# Mutational analysis of a minibinder against serine–tRNA ligase

A phenylalanine on a surface helix, with a lysine one turn before it and an arginine one turn after, marked the binding site on this alphaproteobacterial serine–tRNA ligase, the enzyme that attaches serine to its tRNA.

Target sequence: MSATALREEASDPSPSASHALHGSDRIWPETNCYVDLWIELLHGRGLVPEAMLGFTLRQDFEGDQFTFFKPPPGDIERLYGLSIQELAIFESLEAHAGVQVARGCPVLVEVDAIHLPDTVGTTYGREHGKTTIGILGLDAGERRLDYLHNAGRFRLQGGDYDGIFAAGILFPYAEFVKPVGPPLTPDDLPRAALDLLRHHRRFAPRTNPILAFRDALAERVEVLVQNPLSVFHGYAFNTTRQLGANFELLGSHLAWLDSHGVADMSSGSELAQKLAAEAKAFQFQLARAFGRHNATGLCQRLDGLAGTYDAVFAALDRALS

Starting minibinder sequence: SMREIDDLFYEFFENYSRSSSKEVLIELLEVLIDMVRNNPDLPEEIKEEMLEFLEDMLEKFRS

Predicted structure:
Amino acid sequence: MSATALREEASDPSPSASHALHGSDRIWPETNCYVDLWIELLHGRGLVPEAMLGFTLRQDFEGDQFTFFKPPPGDIERLYGLSIQELAIFESLEAHAGVQVARGCPVLVEVDAIHLPDTVGTTYGREHGKTTIGILGLDAGERRLDYLHNAGRFRLQGGDYDGIFAAGILFPYAEFVKPVGPPLTPDDLPRAALDLLRHHRRFAPRTNPILAFRDALAERVEVLVQNPLSVFHGYAFNTTRQLGANFELLGSHLAWLDSHGVADMSSGSELAQKLAAEAKAFQFQLARAFGRHNATGLCQRLDGLAGTYDAVFAALDRALS
Amino acid sequence: SMREIDDLFYEFFENYSRSSSKEVLIELLEVLIDMVRNNPDLPEEIKEEMLEFLEDMLEKFRS
Repeated sequence: MSATALREEASDPSPSASHALHGSDRIWPETNCYVDLWIELLHGRGLVPEAMLGFTLRQDFEGDQFTFFKPPPGDIERLYGLSIQELAIFESLEAHAGVQVARGCPVLVEVDAIHLPDTVGTTYGREHGKTTIGILGLDAGERRLDYLHNAGRFRLQGGDYDGIFAAGILFPYAEFVKPVGPPLTPDDLPRAALDLLRHHRRFAPRTNPILAFRDALAERVEVLVQNPLSVFHGYAFNTTRQLGANFELLGSHLAWLDSHGVADMSSGSELAQKLAAEAKAFQFQLARAFGRHNATGLCQRLDGLAGTYDAVFAALDRALS
Repeated sequence: SMREIDDLFYEFFENYSRSSSKEVLIELLEVLIDMVRNNPDLPEEIKEEMLEFLEDMLEKFRS
């Protein structure tokens, strides 16, 4: 498939609906801004985002937070023929992003959420916040930007455009997405995804990360829950949400592999979904502990989640053997 | 949908952080409670934990 054909497929407007991984039946309809962006970028190109999700096996507890994983560039290239390249910004973000978008290469860039109208009700016009968008279209003359953010595709214009490109202290980190070959065929894709899952299994945490979370939480929970409920939101995003969303994505990956007959993943998929639901329930138990300023019995609830984590990997190891 | 519930839940936290009036917070909580109670697709364990939190907060603001 030629680079022109790949570029045209990538620029074809998506139907009005987000990918099923962001559907109404999800326990975690949004996960983190980078993974959600990639799901919709691939979806918009008619590709299969479920195939890249083997990396979710590697999530660990990083001392005070769960890993904020990004799809590895090597996985993206192997599965979809897309190369992720760093975009140097030395004149202006607007100018350099414009060049790449004109070449048919989306630009992934950290921006200030205060300028993003899709965040109305939270940060738009109110609060500075770092987030990643995927620029799909840029028209400097009309001061208009077409972009992916989280689970959606949006447009901004005028003052919001000016704000996105206004100079801060430093230029933001930026990447561009370059088609370098055809995606794998539907026949080859599930086997390649299984190979990547086997690879990631070798590098999954050596010890149960939910037990590490439990121990870290136990050290601080009495002080933590004395903070206002507003503090809960940031803590939960980096702990319960990352854990739950990660395992829901793994569950979808394993179900997708199972549906293609390359491995018997039904048990592992069901257990990963169970863990995702248990994490959501725990998030509200944590919210209640903040609201009541009382964490009695909270950390013990993580023993159940840790048991489900072990069951996921036991089922996975049987399926991969 | 869980997305609609999550969106309203985040709206509640934002209004709480801005110190919006008790009346605004109570209205958000009442809409959320109704939405959670009437969602047939929400897993029961999650529904129970959501309602426990939401009803605690509603009681707190009304007393």

All structures were computed, and every statement about binding is a prediction drawn from a modeled interface rather than a measurement.

The starting binder engaged the target mainly through helices 1 and 3. Its Phe9, Met50 and Phe53 gathered around that phenylalanine, Phe284, while its Phe13, Tyr16, Phe53 and Met57 covered target Leu229. Beside this hydrophobic cluster, binder Asp6, Glu52 and Asp56 formed salt bridges with target Lys280, Arg288 and Arg292, respectively. Each variant was built from and compared with the parent, the best design up to that point.

## 1. E14P

E14P, in helix 1, was predicted to be harmful. Binder Glu14 had lain near the like-charged target Glu127, whereas Pro14 only grazed target Thr122. Proline lacks the amide hydrogen needed for helical hydrogen bonding, so strain in the helix probably outweighed any relief of repulsion. The mutation was dropped.

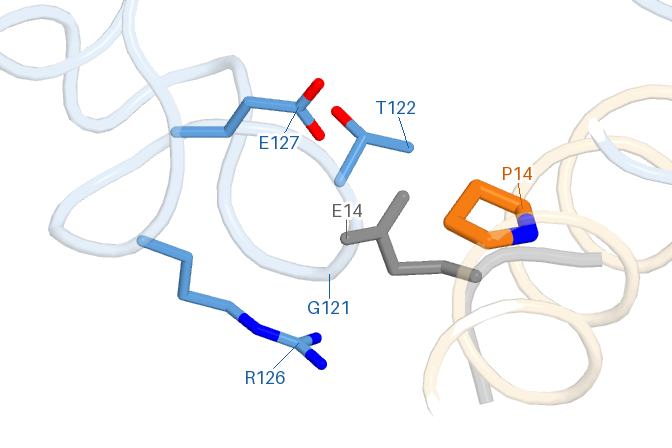
E14P is shown with the old side chain in gray, the new one in orange, and target Gly121, Thr122, Arg126 and Glu127 in blue. Dashes in these pictures mark polar contacts in a single prediction; the discussion ignores those that don't recur across predictions.

## 2. F53H

With F53H, in helix 3, predicted binding was essentially unchanged. Binder Phe53 had rested against target Leu229, Phe284, Ala287 and Arg288. His53 kept Phe284 and Arg288, reached Gln285 and hydrogen-bonded to Arg288, while binder Phe9 and Phe13 took over contact with Ala287. A flat ring and a new polar bond may have offset the lost hydrophobic contact. The parent was retained.

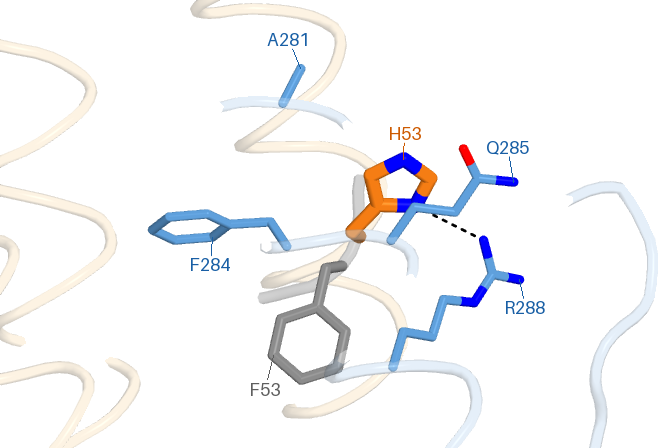
F53H is shown with target Ala281, Phe284, Gln285 and Arg288, the old binder superimposed on the new pose.

## 3. E49L+E52L

The helix 3 pair E49L+E52L was predicted to be harmless but brought no gain. Like the glutamate it replaced, binder Leu49 contacted target Ala281, and a hydrogen bond to target Gln285 persisted through the backbone. Binder Leu52 gave up the salt bridge to target Arg288 but still lay against that residue. Nonpolar contact plausibly compensated for the lost charges. Neither mutation was kept.

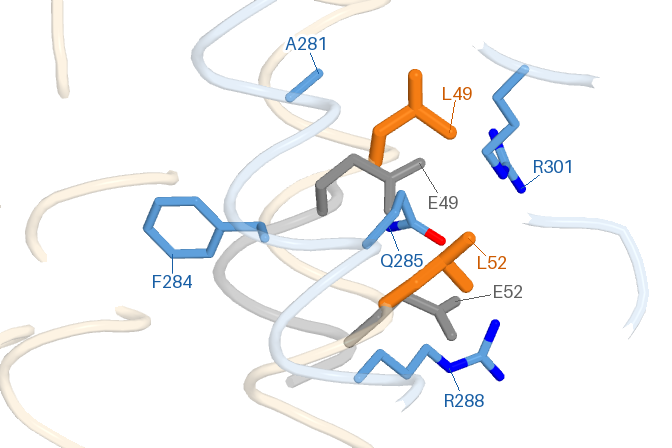
E49L+E52L is shown with target Ala281, Phe284, Gln285, Arg288 and Arg301.

## 4. E14Y+I46Q

Predicted affinity decreased sharply with E14Y+I46Q, and the pair was discarded. In the parent, binder Glu14 sat near target Glu127, and Ile46 of helix 3 nestled among target Ile27, Ala277 and Lys280. The variant could not be placed reliably, so its contacts were unknown. A polar amide in the largely nonpolar niche of Ile46 was a plausible cause, although this variant did not separate the two mutations.

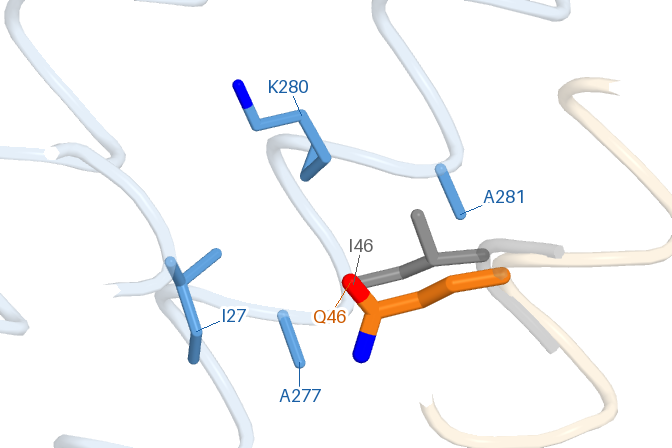
I46Q is shown with target Ile27, Ala277, Lys280 and Ala281.

## 5. E49I+D56L

The helix 3 variant E49I+D56L was predicted to bind far more weakly. Binder Glu49 had hydrogen-bonded to target Gln285, and Asp56 had paired with target Arg292. Neither aliphatic side chain could form such bonds, and no dependable model of the complex emerged. Because leucine had been tolerated at position 49, suspicion fell on the loss of Asp56, though β-branched isoleucine might also have fitted poorly. The parent stood.

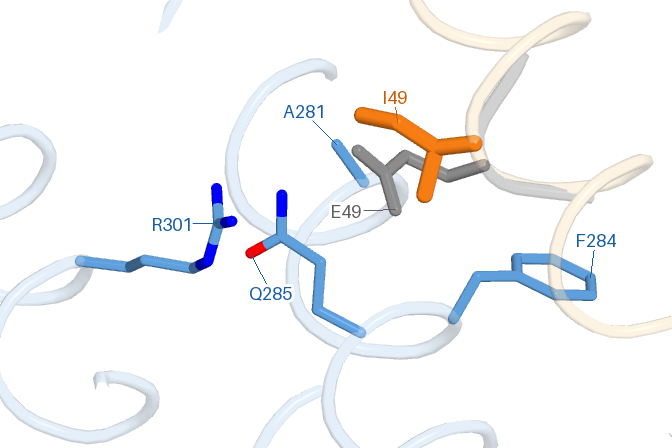
E49I is shown with target Ala281, Phe284, Gln285 and Arg301.

## 6. F9K+Y10W

Predicted binding was greatly reduced by F9K+Y10W, in helix 1. Binder Phe9 had contacted target Phe284, and Tyr10 had leaned on target His233 while hydrogen-bonding to Arg241. The variant's position on the target was too uncertain to assign contacts. Lysine may have brought a charge into the hydrophobic cluster, or tryptophan may have been too bulky. Both were dropped.

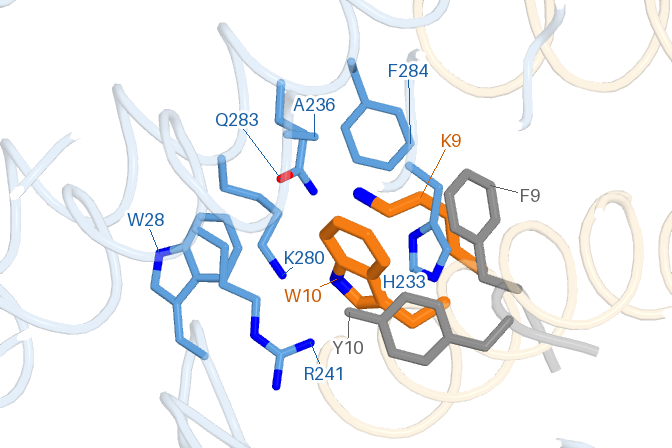
F9K+Y10W is shown with target residues including His233, Arg241, Lys280 and Phe284.

## 7. F53M

F53M was predicted to bind worse and was not kept. Binder Met53 retained target Phe284 and Arg288 but lost Leu229 and Ala287. The binder also shifted, and its Ile46 parted from target Ile27 and Lys280. Histidine had surrendered the same contacts at position 53 without penalty, so the difference may have been that flexible methionine offered neither a ring nor a compensating hydrogen bond.

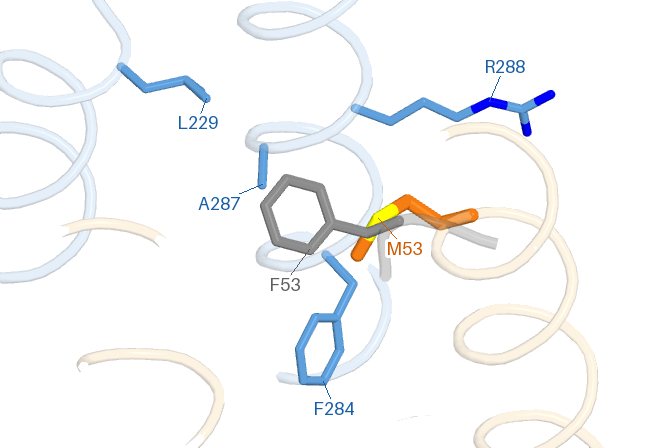
F53M is shown with target Leu229, Phe284, Ala287 and Arg288.

## 8. M2I

Predicted affinity increased with M2I, at the start of helix 1. Binder Met2 had touched target Ile27, Pro29 and Lys280, and Ile2 kept only Ile27 and Pro29. Elsewhere, binder Asp41 reached target Asp25, and binder Ser1 left target Ser24. A compact, less flexible side chain may have suited this nonpolar stretch of target loop, although the contacts alone did not account for the gain. This variant became the parent.

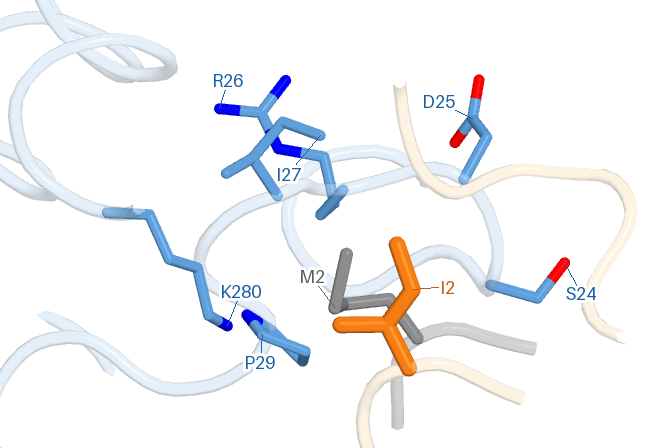
M2I is shown with target residues including Asp25, Ile27, Pro29 and Lys280.

## 9. F53Y+D56F

F53Y+D56F was predicted to be very harmful. Binder Tyr53 exchanged target Leu229 for Phe284 while keeping Ala287 and Arg288. Binder Phe56 lay against target Gly291 and Arg292, but the salt bridge to Arg292 was gone. As in variant 5, losing the acid beside this arginine was a likely cost, though an effect of the tyrosine hydroxyl could not be excluded. The pair was discarded.

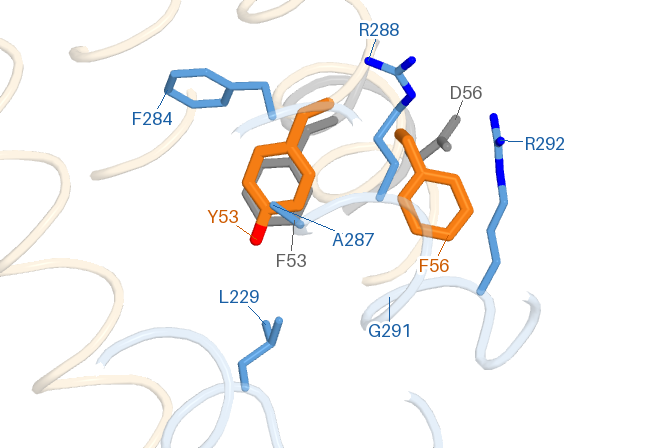
F53Y+D56F is shown with target Leu229, Phe284, Ala287, Arg288, Gly291 and Arg292.

## 10. E49D

The E49D variant was predicted to bind much worse and was dropped. In this parent, binder Glu49 contacted target Ala281, hydrogen-bonded to Gln285 and also formed a salt bridge with Arg288. The shorter Asp49 kept all but the salt bridge, and Arg288 paired with binder Asp56. Among other rearrangements, binder Phe13 lost target His233. Aspartate's shorter reach and lower helix propensity may have mattered, but with leucine tolerated here earlier, the contacts did not explain so large a decline.

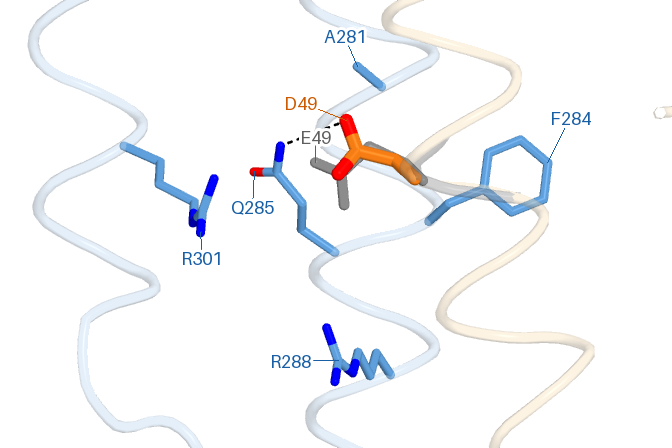
E49D is shown with target Ala281, Phe284, Gln285, Arg288 and Arg301.

## 11. Y10D

Y10D, in helix 1, was predicted to be helpful. In the parent, binder Tyr10 lay against target Thr122 and His233 without a hydrogen bond. Asp10 formed one with His233, and binder Phe12 joined the cluster on target Leu229. A small hydrogen-bond acceptor apparently suited this polar spot better than a large ring. Y10D was carried forward with M2I.

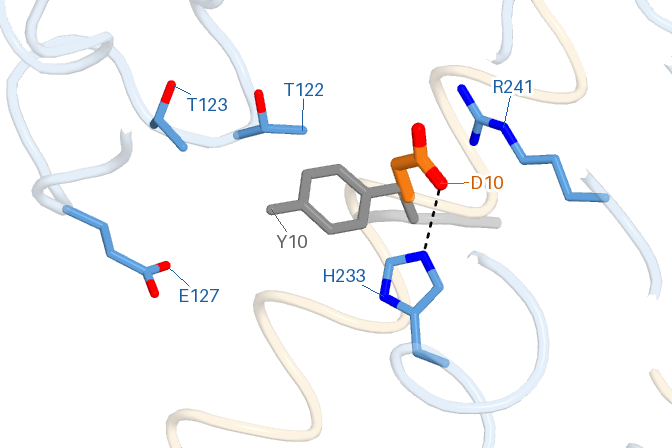
Y10D is shown with target Thr122, Thr123, Glu127, His233 and Arg241.

## 12. D7R+E52L

Predicted binding was improved by D7R+E52L. Binder Asp7, in helix 1, had paired with the target's Arg7 but sat close to the like-charged target Glu30. The new arginine formed a salt bridge with Glu30 instead. Binder Leu52 stayed against target Arg288, which now paired with binder Asp56 rather than Glu49 and Glu52. Since E52L had been part of a neutral pair in variant 3, turning repulsion into attraction at position 7 was the likelier source of the gain, but it was not tested alone. Both mutations entered the parent.

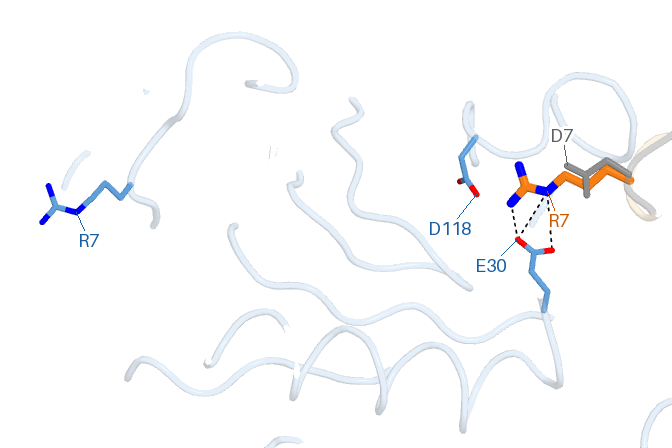
D7R is shown with target Arg7, Glu30 and Asp118.

## 13. N15S

N15S, in helix 1, left predicted affinity about the same. Binder Asn15 had only brushed target Arg126, and Ser15 made no lasting contact, consistent with a position at the edge of the interface. Asn15 was retained.

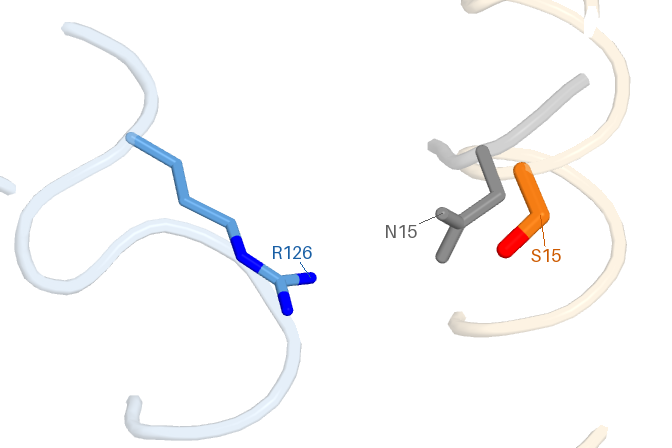
N15S is shown with target Arg126.

## 14. E14Y+I46V

E14Y+I46V was predicted to bind about as well as the parent and was not adopted. Binder Tyr14 removed the repulsion with target Glu127 and rested on Arg126. Binder Val46 kept target Ala277, Lys280 and Ala281 but no longer reached Ile27. Small gains and losses may have canceled. The tolerance of tyrosine here, albeit in a different parent, pointed to glutamine at position 46 as the main liability in variant 4.

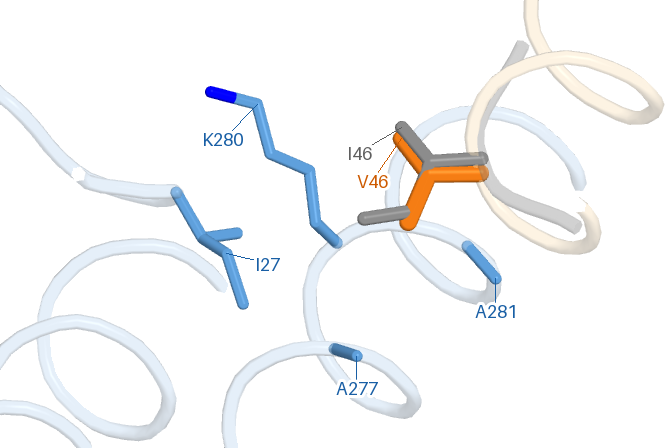
I46V is shown with target Ile27, Ala277, Lys280 and Ala281.

## The resulting design and the target's preferences

The best design was variant 12, carrying M2I+D7R+Y10D+E52L. It was predicted to bind far more tightly than the starting binder, and its interface was modeled with confidence.

Final sequence: SIREIDRLFDEFFENYSRSSSKEVLIELLEVLIDMVRNNPDLPEEIKEEMLLFLEDMLEKFRS

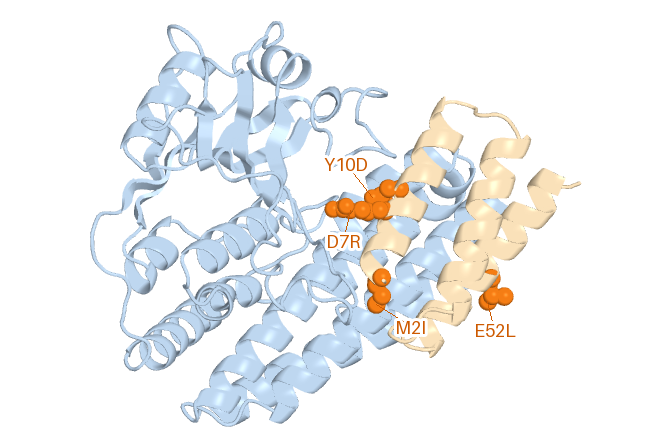
The whole final complex is shown with the target in pale blue, the binder in pale orange, and the side chains that differ from the start as orange spheres.

The predictions favored a hydrophobic center, with binder Phe9 and Met50 on target Phe284, and binder Phe12, Phe13, Tyr16, Phe53 and Met57 around target Leu229. Phenylalanine or histidine served at position 53. Branched nonpolar side chains suited position 2, against target Ile27 and Pro29, and position 46, against target Ala277 and Ala281.

Around this center, the favored design matched the target's polar groups: binder Asp6 with Lys280, binder Arg7 with Glu30, binder Asp10 with His233, binder Glu49 with Gln285, and binder Asp56 with Arg288 and Arg292. Position 52 did not appear to need a charge, and positions 14 and 15 allowed some variation.

The predictions disfavored proline at position 14, aspartate at 49 and methionine at 53. On the weaker evidence of paired mutations, they also argued against a polar residue at 46, a hydrophobic replacement for Asp56, and lysine at 9 combined with tryptophan at 10.